# Binding a TfoX/Sxy family protein with a minibinder

The binder covers a patch of β-sheet and its neighbouring loops on a TfoX/Sxy family protein from Actinomycetes. Aliphatic and aromatic side chains fill the middle of this surface, with basic residues around the rim.

Target sequence: MATREEDVDHIRDQLAPLPVAVRRMFGGHALYLDGRVLGFVTDGVLCLKITSFNDPRLTEDLKGEAYTGSRQYWRITGDMWEDREWLQHVVGETAARVPTRAEGKRVVRGRSQRRR

Starting binder, 67 residues: QETFLELTPFNGYDEKAGRVARKFSTKIIYGDSVRSFETVSEKDPELALELALDLYPNAKQIYIEIN

Computed backbone of the complex, before any changes:
């Protein structure tokens, strides 16, 4: 029985030597490459961002939410991520089309008061 | 469509809390729905904000509140 951490570790191994970073948040894991959020691993599914990149194996039936109410992602299952060359290709092409995470997503809105 | 971002400041006001794990909640308002997450993390809540925006790009408002 695979745990969430085991899935994440395996996916990172499949993507090596691509330097994918992982961050825990919202009960799952966000995946990054070169400061770009690529998607999430949650509930045994790799949810990869949908971009202008097309691939014959990324079909409409794979589109779904990563979290309730979220945008749609490519929901990639374990049988698909076992194809290392394909996975690295798709992830690499995705990363090339995602805007760089601006360190300055600096939309800071001050609150007029602090509450306890 | 505008997304309002509200973040409790961490700069000079809460510097003393620095590197310890903190409990915070993230509330996302999108359409006429609300999604809430509770997080215990030593990471900056700006990470939660960044990820919420990626997940809910059409969010009308996102609140992050340190408890």
């Amino acid at each position: 029985m695979a745990t969430r951490e085991e899935d994440v570790d395996h996916i990172r191994d499949q993507l090596a030597p691509l330097p994918v970073a992982v961050r825990r948040m919202f009960g799952g894991h966000a995946l990054y490459l070169d400061g770009r959020v690529l998607g999430f691993v949650t509930d045994g599914v790799l949810c990869l961002k949908i971009t202008s990149f097309n691939d014959p194996r990324l079909t409409e039936d794979l589109k779904g939410e990563a979290y309730t109410g979220s945008r749609q992602y490519w929901r990639i299952t374990g049988d698909m991520w076992e194809d290392r060359e394909w996975l690295q290709h798709v992830v690499g092409e995705t990363a090339a089309r995602v805007p760089t995470r601006a360190e300055g997503k600096r939309v800071v809105r001050g609150r007029s008061q602090r509450r306890r | 469509q505008e997304t309002f971002l509200e973040l409790t400041p961490f700069n000079g006001y809460d510097e003393k809390a620095g590197r310890v794990a903190r409990k915070f909640s993230t509330k996302i308002i999108y359409g006429d729905s609300v999604r809430s997450f509770e997080t215990v993390s030593e990471k900056d809540p700006e990470l939660a904000l960044e990820l919420a925006l990626d997940l809910y790009p059409n969010a009308k408002q996102i609140y992050i509140e340190i408890n």

Every structure and outcome here comes from computation rather than experiment.

At the start, the binder lays helix 1 across the patch, with Leu51 and Leu55 against hydrophobic side chains and Asp54 paired with target Lys49. Its strands 2 and 3 meet target Met25 and Phe26. Each round mutates the current lead, initially this design.

## Round 1

In the Asp54→Asn/Gln61→Trp variant, binding is predicted to be about as strong as in the current lead, which stays. On the helix, Asn54 trades the salt bridge to target Lys49 for a hydrogen bond and keeps the backbone bonds. Position 61, on strand 4, makes no steady contact either way. Strand 1 gains contacts with target Val108, which could mask a cost of losing the charge.

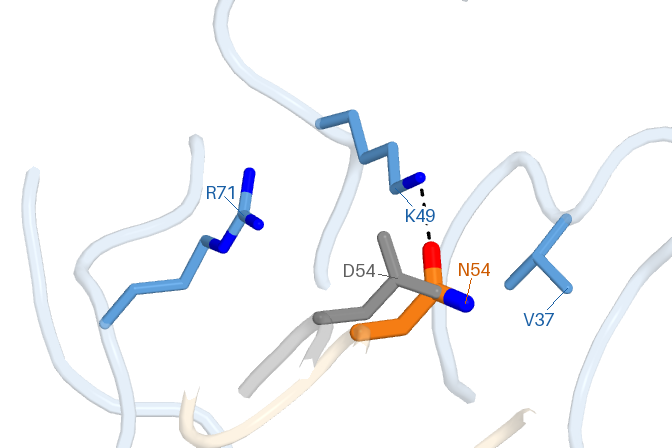
Asp54→Asn, with the old side chain gray, the new one orange, and target Val37, Lys49 and Arg71 blue. These views use one predicted model apiece and draw its polar contacts as dashes; the description keeps to bonds found in a majority of the models.

## Round 2

At a glance, Tyr13→Trp/Tyr63→Leu seems binding-neutral in the model. These positions, on strands 1 and 4, have no steady target contact before or after. Losses elsewhere, including binder Glu65's salt bridge to target Arg111, appear tolerable. The lead is unchanged.

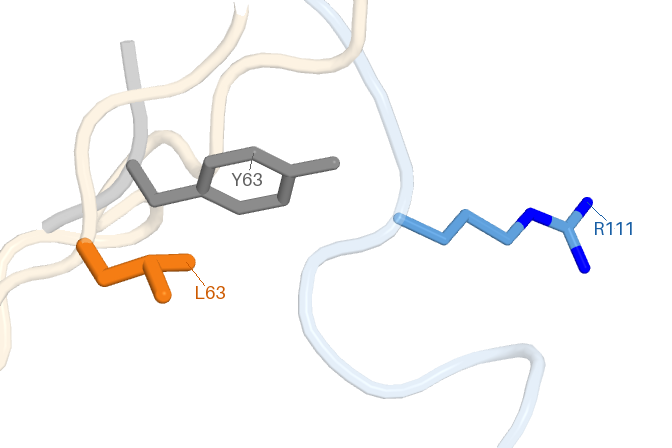
Tyr63→Leu, shown with target Arg111.

## Round 3

Following Phe4→Gln/Leu55→His, the predicted complex is far less stable, and the pair is dropped. Phe4, on strand 1, only grazes target Arg109, whereas Leu55 nestles among target Phe26, Phe40, Tyr67, Ser70 and Tyr73. The variant cannot be placed reliably. A polar imidazole among those rings is the likelier cause.

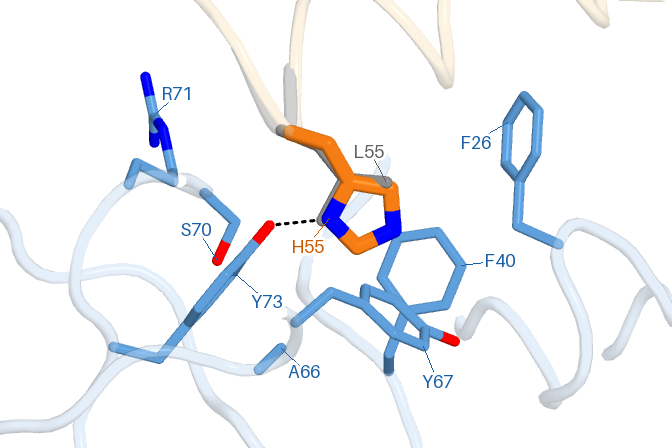
Leu55→His amid target Phe26, Phe40, Tyr67 and Tyr73.

## Round 4

The Phe4→Tyr/Leu51→Glu variant is predicted to bind far more weakly than the current lead and is discarded. Leu51 rests on target Met25, Phe26, Ala30, Val37 and Phe40; the variant has no dependable binding mode. Burying a carboxylate there should be costly, though the peripheral Phe4 changes too.

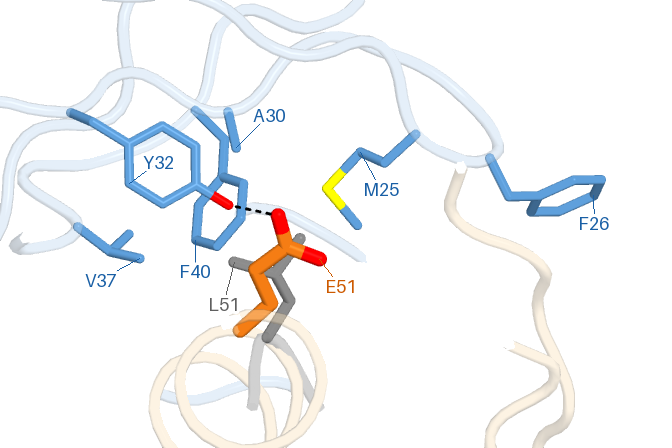
Leu51→Glu with target Met25, Phe26, Ala30, Val37 and Phe40.

## Round 5

On a quick look, Tyr30→Ile/Asp54→Pro seems to hurt predicted binding badly, so the lead stands. Tyr30, on strand 2, lies against target Gly69, while Asp54 ties the helix to target Lys49, Arg71 and Tyr73. No convincing arrangement emerges for the variant. Proline lacks both the charge and an amide hydrogen, and may distort the helix.

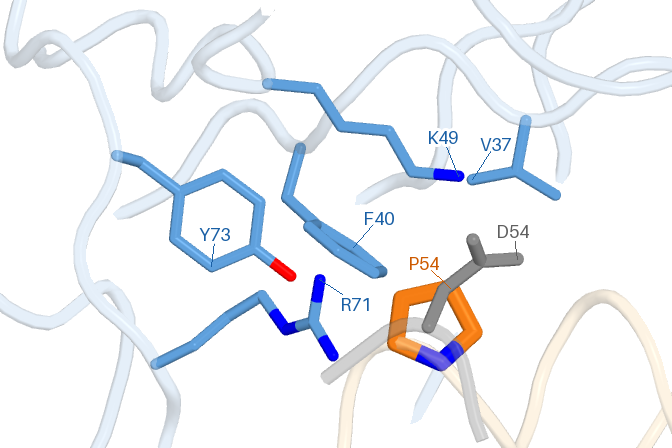
Asp54→Pro with target Lys49, Arg71 and Tyr73.

## Round 6

After Pro45→Phe/Asp54→Glu, the modelled complex is far more stable, and this becomes the current lead. The longer Glu54 keeps the salt bridge to target Lys49, adds another to Arg71 and gains a hydrogen bond to Tyr73. The binder shifts, bringing its Ile28 and Arg35 to target Phe26.

Position 45 makes no steady contact either way, but replacing a proline could alter how the helix sits. Either mutation might be responsible.

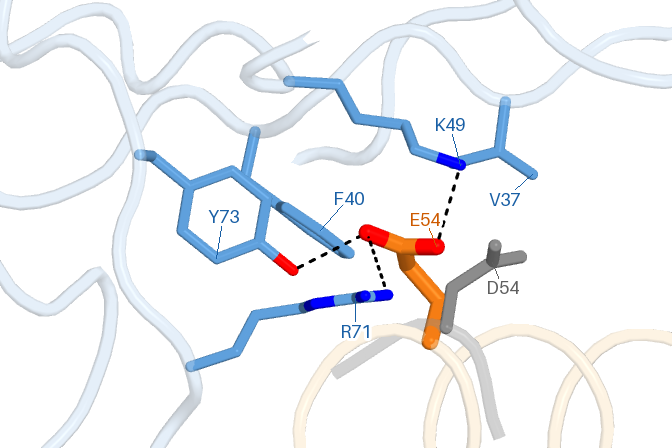
Asp54→Glu with target Phe40, Lys49, Arg71 and Tyr73.

## Round 7

In the Phe37→Tyr/Gln61→Leu variant, computed binding is stronger than in the current lead, and both mutations carry forward. On strand 3, Tyr37 preserves the ring's packing against target Met25 and Phe26. Leu61 reaches target Val108, a hydrophobic contact the glutamine lacks, and binder Leu47 gains a backbone hydrogen bond to target Tyr32. The mutations' contributions cannot be separated.

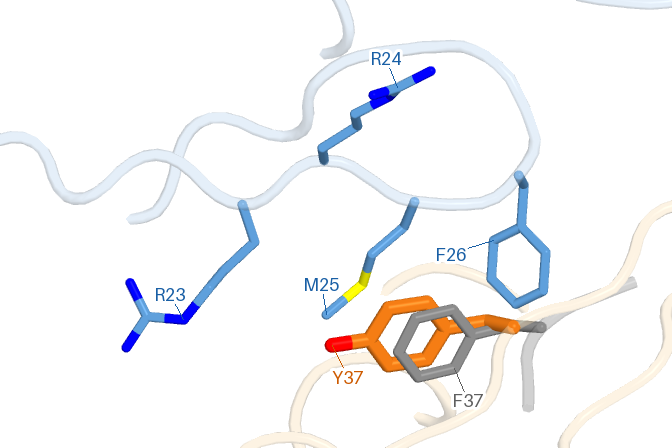
Phe37→Tyr beside target Met25 and Phe26.

## Round 8

A quick reading of Ile28→Tyr/Ser36→Phe: predicted binding suffers greatly, and neither is kept. Ile28, on strand 2, leans on target Phe26, but the tyrosine only skims target Thr68 and Gly69. On strand 3, Phe36 engages that same Phe26, which the serine merely brushes. The added bulk may explain why the binder shifts and its Thr26 and Arg35 leave that ring.

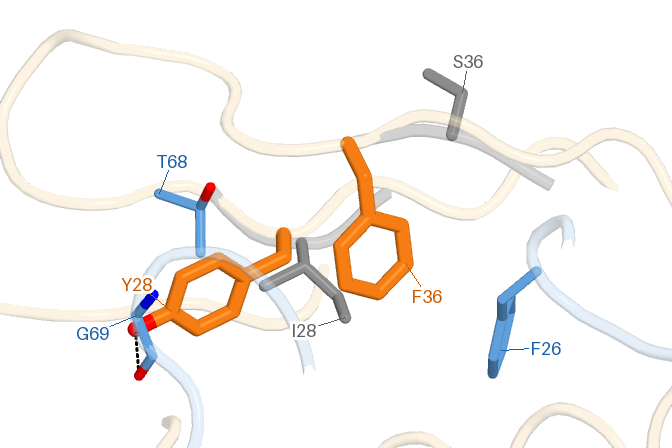
Ile28→Tyr/Ser36→Phe with target Phe26, Thr68 and Gly69, the old binder overlaid on the new pose.

## Round 9

Following Leu47→Phe/Asn58→Ser, the complex is expected to be far less stable, and the lead holds. On the helix, Phe47 retains the leucine's packing with target Arg23 and Tyr32 but loses target Gly35 and the backbone bond to Tyr32. Loop position 58 stays off the interface, so a poorly fitting ring is the more plausible cause.

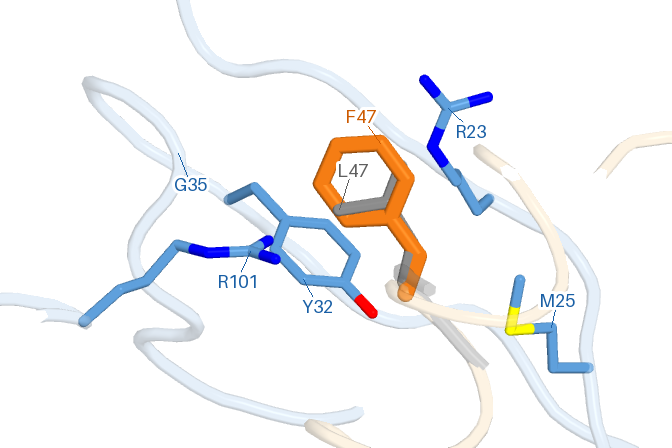
Leu47→Phe with target Arg23, Tyr32 and Gly35.

## Round 10

The Leu49→Ile/Glu54→Asp variant is predicted to bind more strongly and becomes the current lead. Asp54 gives up the salt bridge to target Arg71 but holds Lys49 and Tyr73, and binder Leu55 gains a backbone bond to that tyrosine. Binder position 49 has no steady contact before or after, though it could affect helix packing. Taken with round 6, this shows no simple preference for the longer acid.

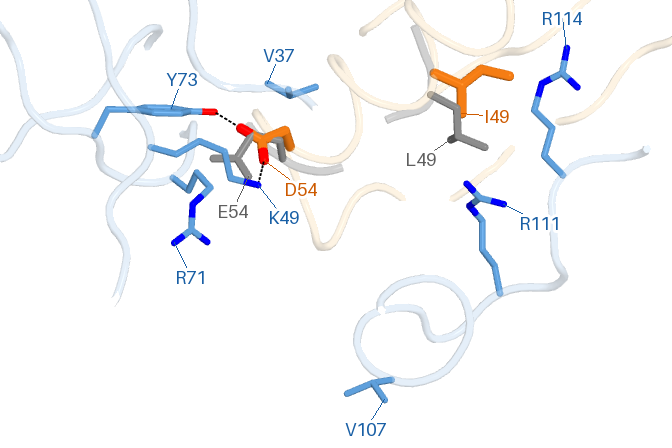
Leu49→Ile/Glu54→Asp with target Val37, Lys49, Arg71 and Tyr73.

## Round 11

At first sight, Asp44→Glu/Leu47→Glu seems to hurt modelled binding, and it is set aside. Helix position 44 pairs with target Arg23 as either acid. Glu47 also bridges to that arginine but sacrifices the leucine's packing, and binder Glu46 loses target Arg101. An exposed ion pair is probably poor compensation for nonpolar contact.

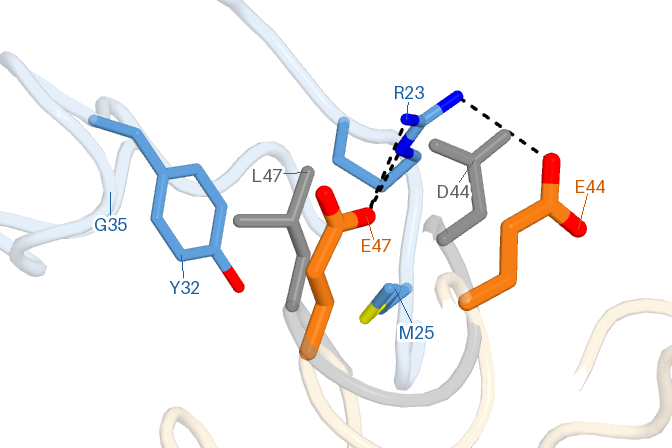
Asp44→Glu/Leu47→Glu with target Arg23, Tyr32 and Gly35.

## Round 12

With Arg35→Tyr/Pro57→Tyr, the computed complex is far less stable, leaving the lead in place. On strand 3, Tyr35 covers target Phe26 and Tyr67 as the arginine does. In the loop, Tyr57 loses the proline's contact with target Arg71, and binder residues 47, 51 and 55 also shed contacts. Proline's rigidity may help seat the helix.

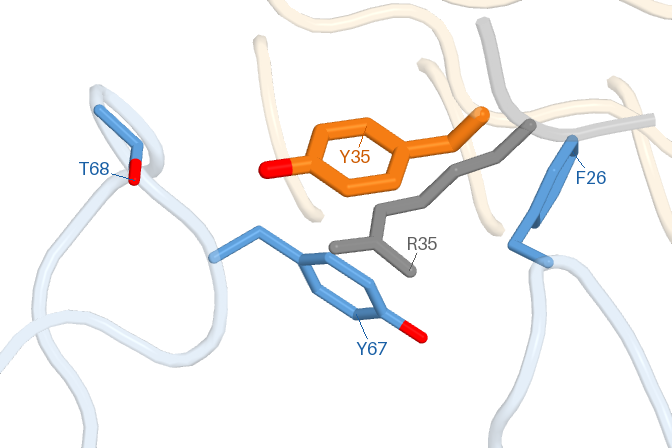
Arg35→Tyr with target Phe26, Tyr67 and Thr68.

## Round 13

In the Arg35→Thr/Leu61→Met variant, predicted binding is far weaker, and the pair is dropped. Threonine hardly reaches target Phe26 and loses Tyr67, presumably being too short to lie across both rings. Position 61 has no steady contact in either the current lead or the variant, which points toward position 35.

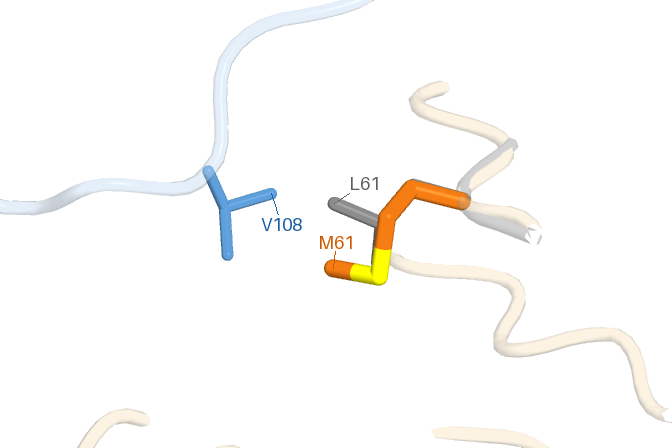
Leu61→Met with target Val108, the old binder overlaid on the new pose.

## Round 14

A quick pass on Leu55→Tyr/Pro57→Ile: it seems very damaging to predicted binding and is not retained. Tyr55 picks up target Phe40, Ala66 and Tyr67, but loses Ser70 and the backbone bond to Tyr73. Ile57 only grazes target Arg71, where the proline rests. The new contacts apparently cannot replace the original fit along this loop.

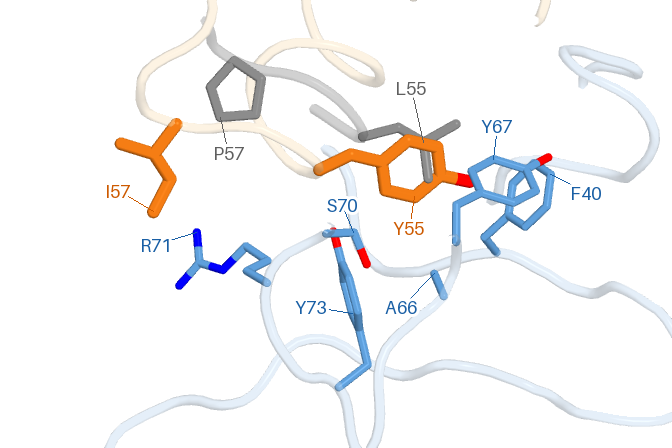
Leu55→Tyr/Pro57→Ile with target Phe40, Tyr67, Arg71 and Tyr73.

## Round 15

Following Tyr37→Glu/Leu51→Asn, the modelled complex is far less stable, and the lead stays. Glu37 abandons target Met25 and Phe26; Asn51 keeps them but loses target Ala30, Val37 and Phe40. The binder shifts, and its Arg35 comes off the target's rings. Both mutations put polar groups against a greasy surface, so both probably contribute.

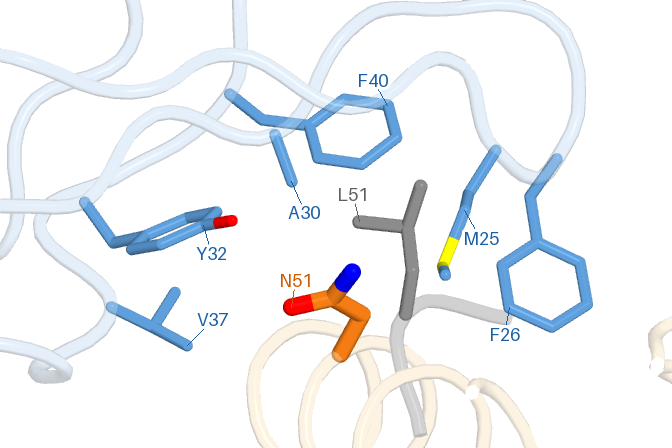
Leu51→Asn with target Met25, Phe26, Ala30, Val37 and Phe40.

## Round 16

The Arg35→Lys/Tyr37→Phe variant is predicted to bind far more weakly than the current lead and is discarded. Lys35 still meets target Phe26 and Tyr67, and Phe37 still meets target Met25 and Phe26. The guanidinium or the hydroxyl may matter, but the contacts offer no explanation.

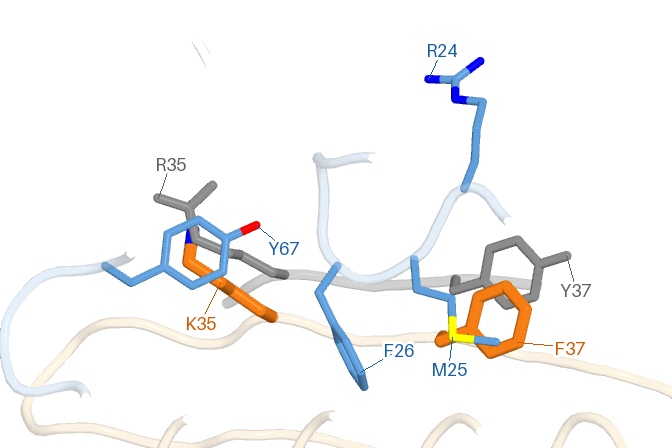
Arg35→Lys/Tyr37→Phe with target Met25, Phe26 and Tyr67.

## Round 17

On brief inspection, Ser36→Asp/Leu53→Gly seems neutral for computed binding, and the lead is unchanged. Position 36 brushes target Phe26 either way. On the helix, Leu53 has no steady contact and the glycine scarcely meets target Arg71. Both sites appear peripheral.

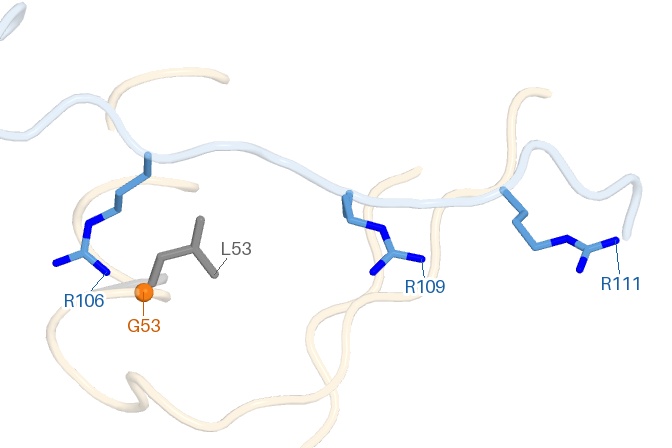
Leu53→Gly with target Arg106, Arg109 and Arg111.

## Round 18

After Asp54→Glu/Tyr56→Met, the predicted complex is less stable, and neither mutation is kept. Glu54 recovers the salt bridge to target Arg71. In the loop, Met56 keeps packing with target Gly69 and Ser70 but loses the tyrosine's hydrogen bond to the backbone of target Thr68. Binder Glu46 and Leu55 also lose polar links, and together these losses may outweigh the gain.

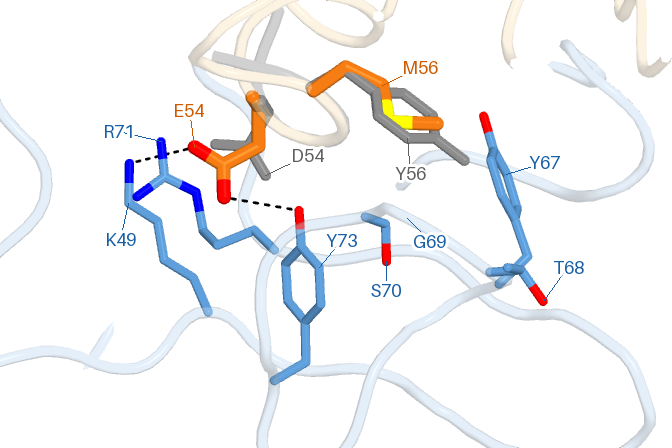
Asp54→Glu/Tyr56→Met with target Lys49, Thr68, Arg71 and Tyr73.

## The best design

The round 10 design is the best overall, with predicted binding far stronger than at the start. It carries Phe37→Tyr/Pro45→Phe/Leu49→Ile/Gln61→Leu, with position 54 back at aspartate.

Final sequence: QETFLELTPFNGYDEKAGRVARKFSTKIIYGDSVRSYETVSEKDFELAIELALDLYPNAKLIYIEIN

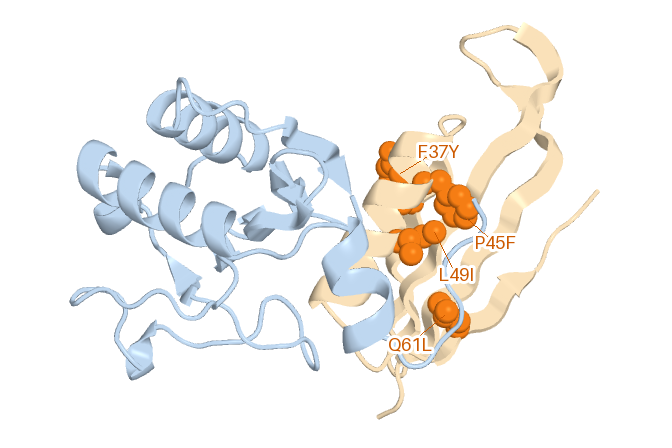
The final complex, target pale blue and binder pale orange, with side chains that differ from the start as orange spheres.

## What this target wants

Because the mutations come in pairs, preferences at single positions are inferences. The predictions favor a helix with three leucines: Leu47 by target Tyr32 and Gly35, Leu51 on the hydrophobic centre around target Met25 and Phe40, and Leu55 against target Ser70 and Tyr73. Position 54 suits a polar partner for target Lys49. Both acids appear in improved designs, and asparagine is tolerated in the one variant tested.

Beside the helix, the models favor binder Ile28, Arg35 and Tyr37 gathered around target Phe26, with binder Tyr56 and Pro57 following the target loop from Thr68 to Arg71. At the rim, binder Asp44 and Glu46 complement target Arg23 and Arg101. Binder Phe45, Ile49 and Leu61 accompany predicted gains without steady contacts in the final interface.

The predictions argue against polar groups at 51, charge or a ring at 47, a ring at 55, proline at 54, added bulk at 28 and 36 together, and replacing Arg35 or Pro57.